Mutating a minibinder against an SRPBCC domain-containing protein

The target is an SRPBCC domain-containing protein from Pseudonocardiaceae.

Target sequence: MADASSATTKEFGFTRIIDAPRERVFEAWTDPDQLAAWWGPTGFSTARSTVSIDARPGGEWAATMKSDGEDGTEVPFHGVYKDLESPSVLSFTLIDDNHVDADNAELIVVAFNDQGEKTEIVFKQIGHLPDEQIEPSRQGWLSFMESLADYLAQA

Starting binder sequence: MSEEEKNELLKEIREAMRLVRENPNYSESTMFLAFFYAYVSQDDITDEELEEARKELERLLERIRQ

Predicted starting complex, target first:
């Protein structure tokens, strides 16, 4: 067991209002064509050919976002769905290429609370990020949420 | 002035992402570096946040150079 990677479990998150009903928001997270259109923070994009989604408990998912800059750096994501209760709850693991140990997997939990024509997203990440990485990671996910909001505003 | 500092930091983060991807023995995550890039690139990032980001990048680069 890697003792350095088994440090205290950390939890961080945020709440964000999205201007779309939760059925549309949930579908954007679970439909591979839609996920490809928004997955990534500002400055990144995701080719549809890298997205695979098996949207069920125990199903695998993958996507690779790529820097829009000259270097074209690719950042692969993959993991496993844990809970998938359309349209209210989605949870899945994030597995890093360099940290594939199950004990170190990050868990993402997303609640989609009904706000009529809008959705309250309650986002939580549970895992082992060092303290100094928590705030940049929260802001990165908020940038993902901006991409999601932009996508849904167009559709 | 803050814009030049931000652009230099963004360049260093991209270089770090490349280094980590090319060396699978690094403990650092390209996912975190991508999130870090997005964080630093915010239009309304404060000088205090930029300074904290620079310190975090320095710690990360020290680990990568091991």
């Amino acid at each position: 067991m890697a003792d350095a990677s088994s440090a205290t479990t950390k939890e961080f998150g945020f709440t964000r209002i999205i201007d779309a009903p939760r059925e549309r928001v949930f579908e954007a997270w679970t439909d591979p064509d839609q996920l490809a259109a928004w997955w990534g923070p500002t400055g990144f994009s995701t080719a549809r050919s890298t997205v695979s989604i098996d949207a069920r408990p125990g199903g695998e998912w993958a996507a690779t976002m790529k820097s829009d800059g000259e270097d074209g750096t690719e950042v692969p994501f993959h993991g496993v769905y844990k809970d998938l209760e359309s349209p209210s709850v989605l949870s899945f693991t994030l597995i890093d290429d360099n940290h594939v140990d199950a004990d170190n997997a990050e868990l993402i939990v997303v609640a989609f609370n009904d706000q009529g024509e809008k959705t309250e997203i309650v986002f939580k990440q549970i895992g082992h990020l060092p303290d100094e990485q928590i705030e940049p990671s929260r802001q990165g996910w908020l940038s993902f949420m901006e991409s999601l909001a932009d996508y849904l505003a167009q559709a | 002035m803050s814009e030049e500092e931000k652009n230099e930091l963004l360049k260093e983060i991209r270089e770090a992402m490349r280094l980590v991807r090319e060396n699978p023995n690094y403990s650092e995550s390209t996912m975190f570096l991508a999130f870090f890039y997005a964080y630093v690139s915010q239009d309304d990032i404060t000088d205090e946040e930029l300074e904290e980001a620079r310190k975090e990048l320095e710690r990360l680069l020290e680990r990568i150079r091991q």

Every structure and binding outcome described here is a computational prediction, not a measurement.

Q: The binder's loop residue Y26 makes a backbone hydrogen bond with target N98, while F35, in its second helix, lies against target F77, S137, G140, W141 and F144. What does Y26R/F35L do?

A: It is predicted to stabilize the complex, and this design becomes the parent sequence. R26 only grazes N98, L35 keeps the old contacts except F77, and binder T30 gains hydrogen bonds to target D96. Leucine may fit this largely nonpolar patch more easily, but neither mutation can be credited alone.

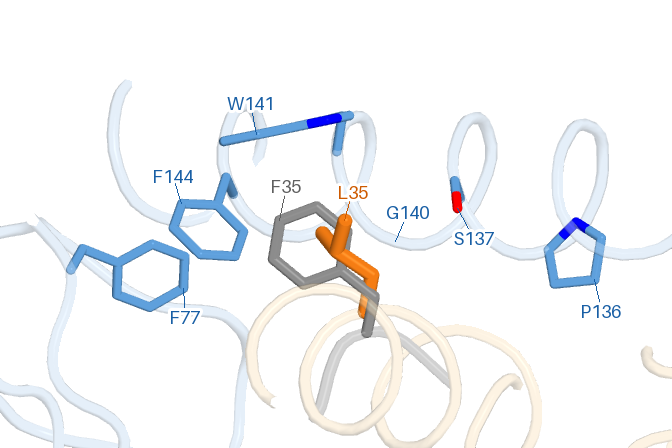
F35L near target F77, W141 and F144, with the old side chain gray, the new one orange and target residues blue. Dashes in these pictures mark polar contacts in a single prediction; the description keeps to bonds found in a majority of the models.

Q: Binder T30, in the second helix, now hydrogen-bonds to target D96. How does T30E fare?

A: Computed binding drops sharply, and no reliable binding mode emerges. Glutamate probably brings its negative charge too close to the aspartate. The parent sequence stays.

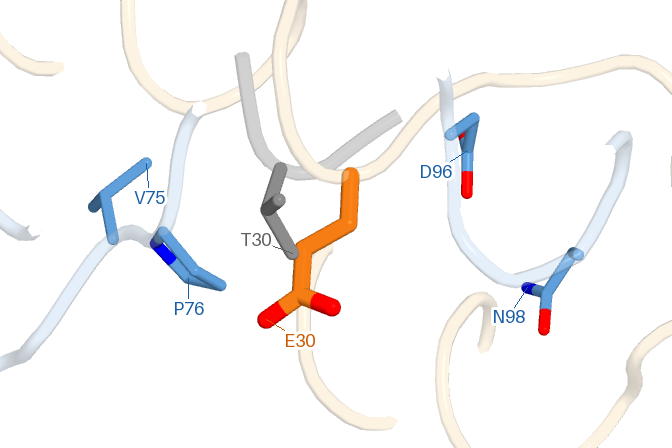
T30E with target V75, P76, D96 and N98.

Q: Binder F32, in the second helix, rests on target Q133 and P136, and R59, in the third, forms a salt bridge with target E132. What follows from F32H/R59H?

A: The pair is computed to be unfavorable and is dropped. The binder's placement becomes uncertain. Weaker nonpolar packing, loss of the charge pair, or both could be responsible.

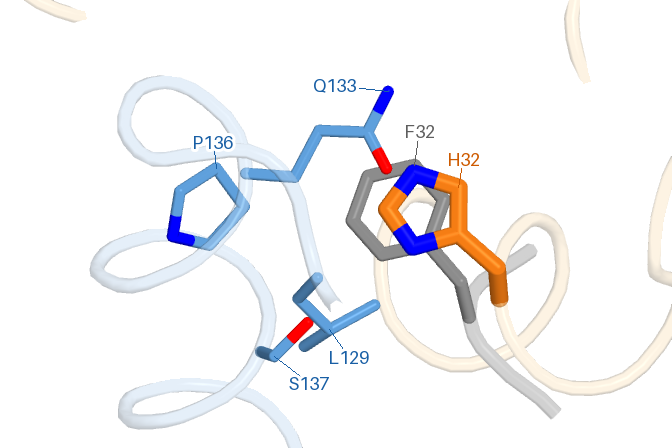
F32H with target L129, Q133, P136 and S137.

Q: Binder Y39, in the second helix, leans on target P136 and Q139. What happens with Y39F?

A: Computed binding is essentially unchanged, so the parent sequence stands. F39 meets the same residues, suggesting that the hydroxyl contributes little.

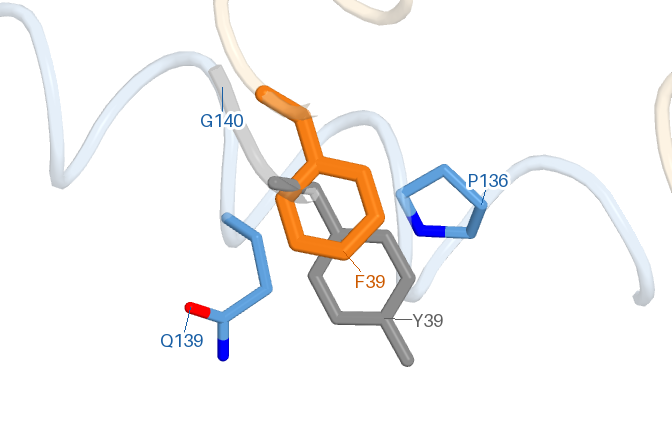
Y39F with target P136, Q139 and G140.

Q: In the binder's loop, R26 only brushes target N98. What is the effect of R26H?

A: It is computed to be neutral, and R26 stays. H26 makes backbone hydrogen bonds with target N98 and H99, but binder S27 loses its own to H99, and other contacts shift. These gains and losses may cancel.

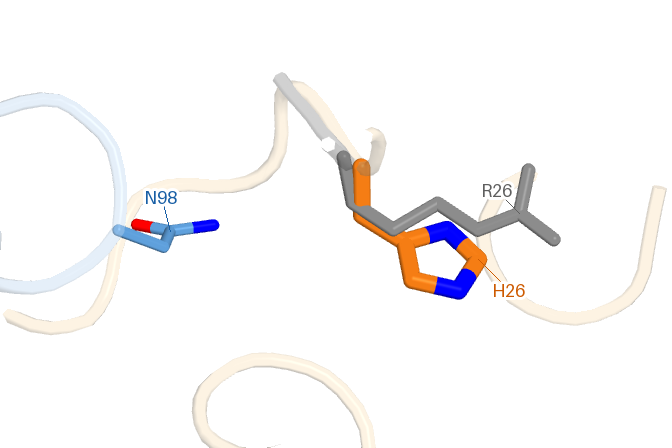
R26H near target N98, with the old binder overlaid on the new pose.

Q: Binder L35 nestles against target S137, G140, W141 and F144. How does L35Y compare?

A: It is predicted to destabilize the complex severely and is discarded. The model finds no convincing arrangement. Since phenylalanine was accommodated here at the start, the likely trouble is tyrosine's hydroxyl, which adds length and polarity in a snug, greasy site.

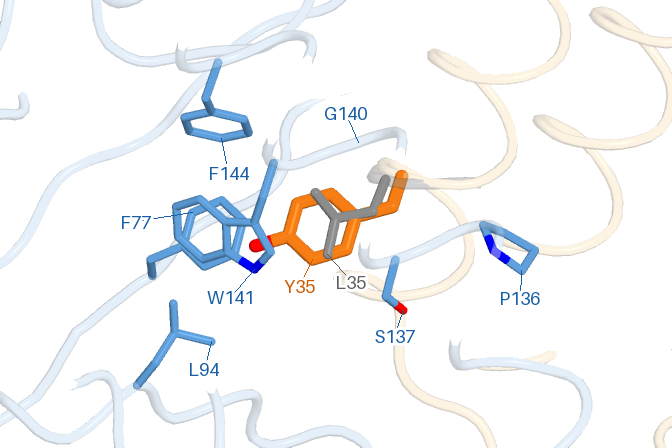
L35Y with target F77, L94, W141 and F144.

Q: Binder R14, in the first helix, lies at the fringe of target S67, D71 and T73. What does R14F do?

A: Computed binding holds about level, and the mutation is not kept. F14 settles against S67, while binder M17 loses touch with target T73 and binder M31 loses a backbone hydrogen bond to target D96. A ring seems to offer no net advantage at this polar edge.

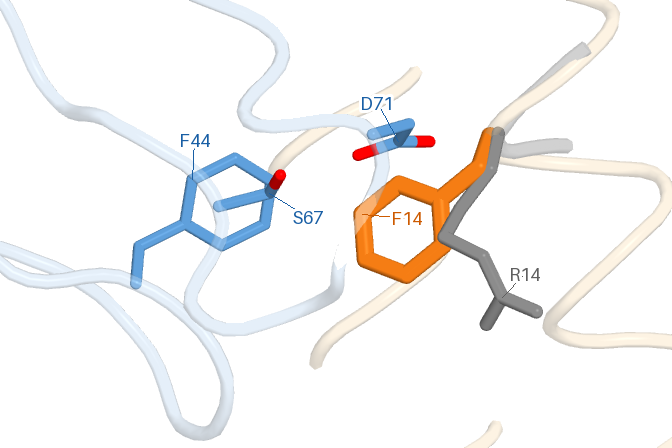
R14F with target F44, S67 and D71.

Q: Also in the first helix, binder M17 contacts target F44 and T73. What comes of M17E?

A: Computed binding goes down, with no dependable docked structure, so M17 stays. A carboxylate is probably a poor substitute for a flexible nonpolar chain beside an aromatic ring.

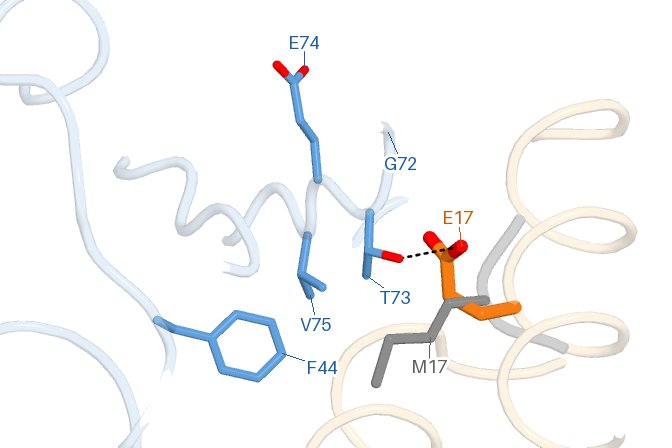
M17E with target F44, T73, E74 and V75.

Q: Binder E56, in the third helix, touches and hydrogen-bonds to target Q133, close to the like charge of target E132. How does E56Y fare?

A: It makes little predicted difference and is not adopted. Y56 lies against both residues and keeps a hydrogen bond to Q133. The charge repulsion it removes was presumably mild.

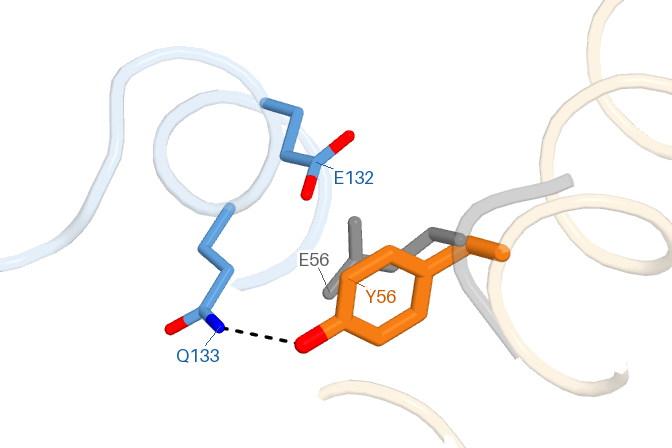
E56Y with target E132 and Q133.

Q: Binder T30 still hydrogen-bonds to target D96. What happens with T30L?

A: The mutation is computed to be favorable and joins the parent sequence. L30 gives up those bonds and rests on target V75 and P76. Elsewhere, binder R21 gains a salt bridge to target E74, and binder Q42 a hydrogen bond to the backbone of target Q139, though binder F36 leaves target P136. Covering the nonpolar valine and proline seems worth more than threonine's polar contacts.

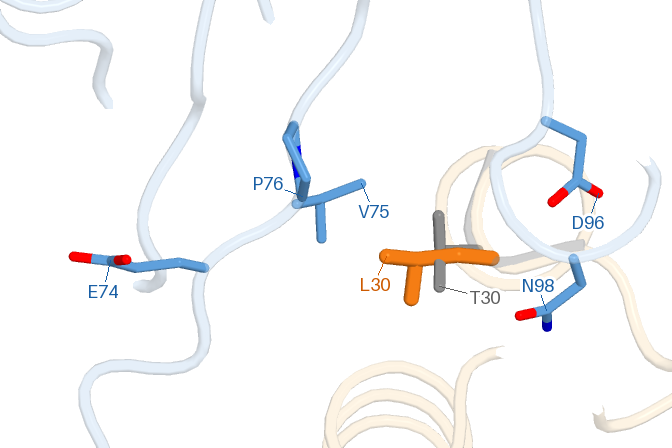
T30L with target V75, P76 and D96.

Q: Binder R21, in the first helix, has a salt bridge to target E74, hydrogen-bonds to its backbone and touches target P76. Binder L30 covers target V75 and P76. What does R21Q/L30Y do?

A: It is predicted to destabilize the complex and is set aside. Q21 finds no lasting partner. Y30 keeps P76 and makes a backbone hydrogen bond with target D96, but leaves V75. Binder M17 also slips off target F44 and T73. The bulkier ring may displace the binder, though the effects of the two mutations cannot be separated.

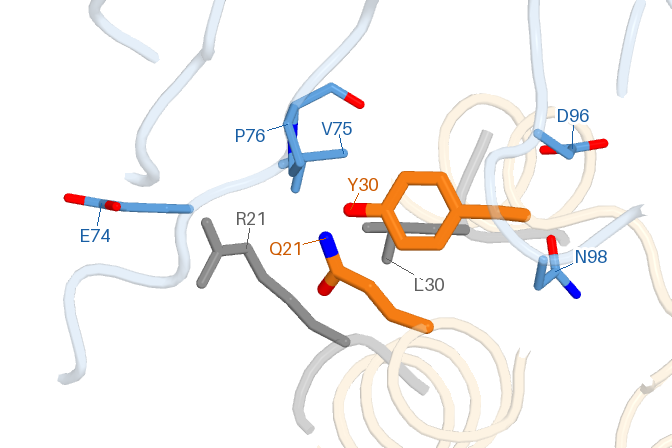
R21Q/L30Y with target E74, V75, P76 and D96.

Q: The binder's loop residue P24 skims target D97 and N98, and its F32 sits on target Q133 and P136. What is the result of P24M/F32E?

A: Computed binding falls steeply, leaving no trustworthy model of the complex, and neither mutation is kept. Glutamate may suit the surface of P136 poorly, and removing the binder's proline may loosen its loop.

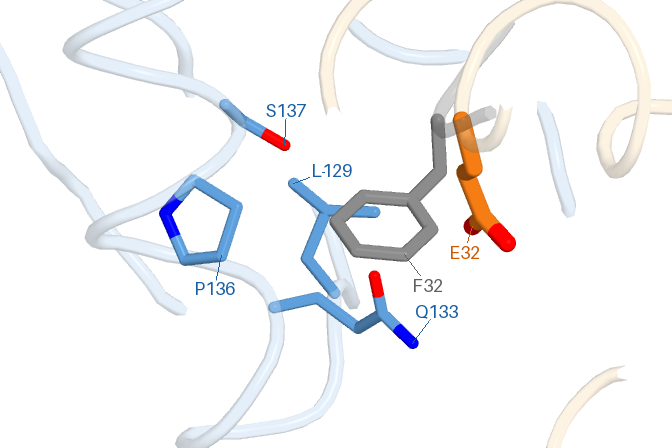
F32E with target L129, Q133, P136 and S137.

Q: Binder S29, just before the second helix, hydrogen-bonds to target D96. How does S29L turn out?

A: It is computed to be unfavorable, so S29 remains. L29 cannot make the side-chain hydrogen bond and only just reaches target Q133. Despite new loop bonds to target N98, binder L30 loses target P76 and binder Q42 its bond to target Q139. The small polar serine probably helps seat the helix.

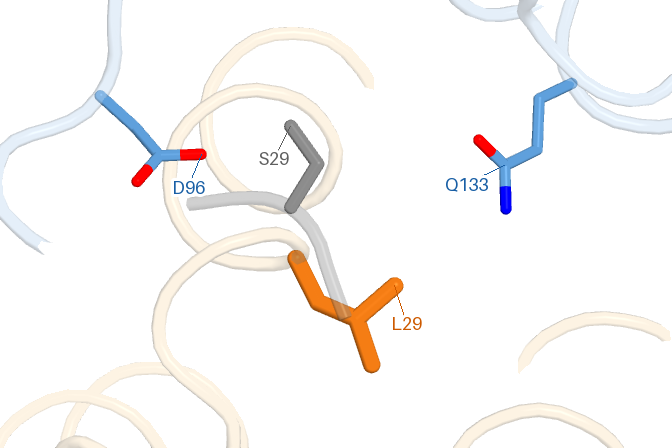
S29L with target D96 and Q133.

Q: Binder Y39 continues to lie against target P136 and Q139. What does Y39H do?

A: Computed binding goes up substantially, making this design the parent sequence. H39 touches the same residues, so its own contacts do not explain the gain. In the binder's first helix, R14 now meets target F44, and R18 gains a salt bridge to target D71 and a hydrogen bond to target T73. Since phenylalanine made little difference, histidine's smaller, polar ring may let the whole binder settle differently.

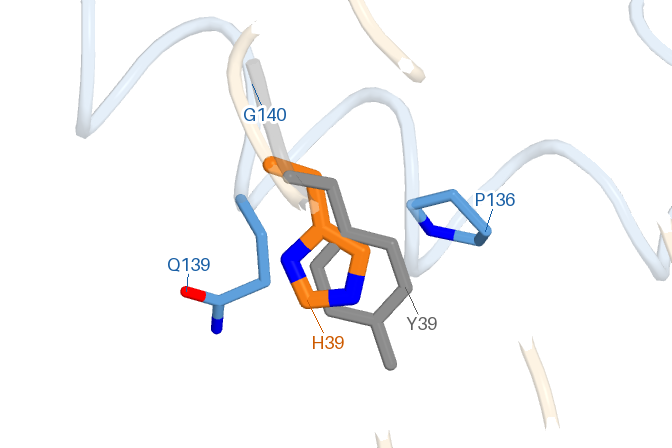
Y39H with target P136, Q139 and G140.

Q: Binder R21 retains its hold on target E74 and P76, while L50, in the binder's third helix, has no consistent target contact. What about R21L/L50F?

A: Computed binding scarcely moves, and the parent sequence is retained. L21 makes only glancing contacts, F50 stays clear of the target, and binder R18 gains packing against target D71. The salt bridge to E74 appears dispensable, unless F50 compensates indirectly.

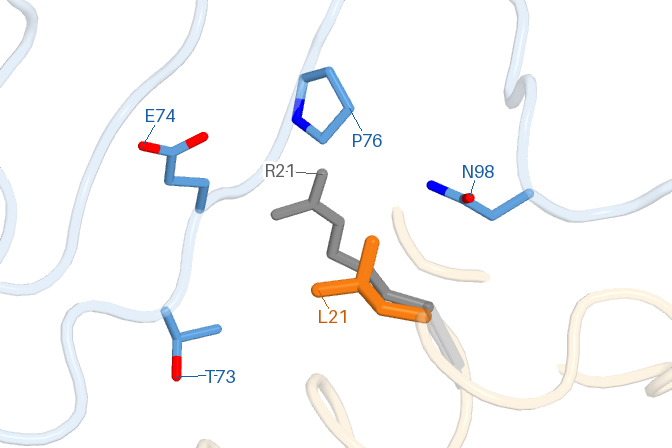
R21L with target T73, E74, P76 and N98.

Q: Binder R14 and R18 both form salt bridges with target D71. R14 also touches target F44, and R18 hydrogen-bonds to target T73. What is the effect of R14H/R18K?

A: The pair is predicted to destabilize the complex greatly and is not carried forward. H14 hardly reaches the target, and K18 keeps the salt bridge but loses T73. Binder M17 and R21 also shed contacts. Arginine's reach and broad hydrogen-bonding head probably suit this acidic loop, though neither mutation is isolated.

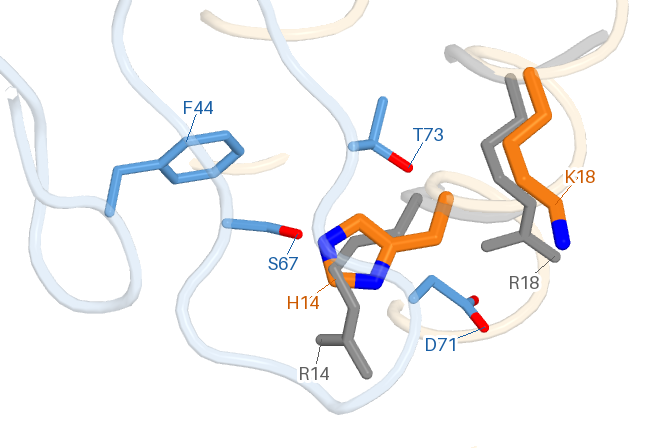
R14H/R18K with target F44, S67, D71 and T73.

Q: Binder R14 engages target F44 and D71, and binder M17 spans target F44, T73 and V75. How does R14H/M17I fare?

A: Computed binding goes down, and the parent sequence stands. H14 hydrogen-bonds to target S67 instead, I17 keeps only T73, and binder R18 lets go of T73. Both replacements are shorter and lose F44, so either may contribute.

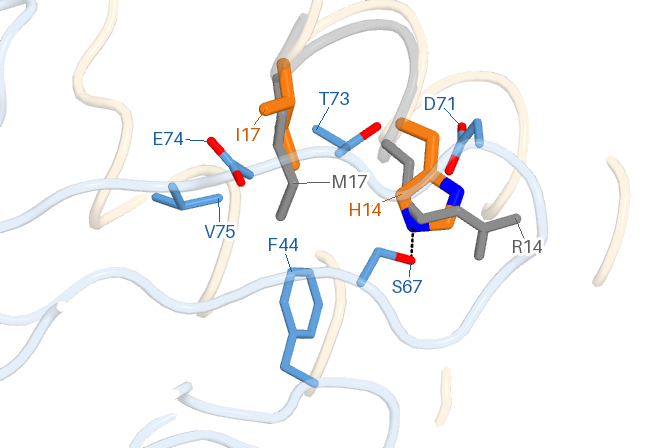
R14H/M17I with target F44, S67, D71, T73 and V75.

The best design overall carries Y26R/T30L/F35L/Y39H. Its interface is modelled with confidence, and its predicted binding is far stronger than that of the starting binder.

Final binder sequence: MSEEEKNELLKEIREAMRLVRENPNRSESLMFLALFYAHVSQDDITDEELEEARKELERLLERIRQ

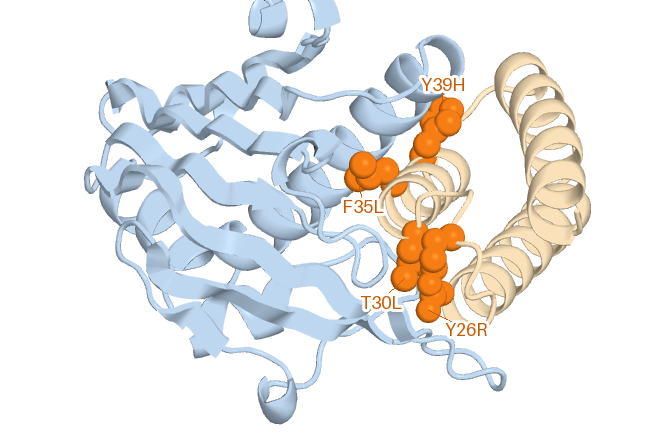
The whole final complex, with the target pale blue, the binder pale orange and side chains that differ from the start as orange spheres.

For this target, the predictions favor a binder whose second helix offers moderately sized nonpolar side chains: leucine at 30 beside target V75, and leucine at 35 against target W141 and F144. They also favor histidine at binder position 39 by target P136 and Q139, and serine at 29 near target D96. In the first helix, they favor methionine at 17 over target F44, flanked by arginines at 14 and 18 that reach target D71. Support for those arginines, and for keeping binder F32 against target P136, comes from paired mutations and is less certain. Binder positions 26 and 56, and perhaps 21, look more tolerant. The predictions argue against glutamate at binder positions 17 and 30, and possibly 32, against tyrosine at 35, and against leucine at 29.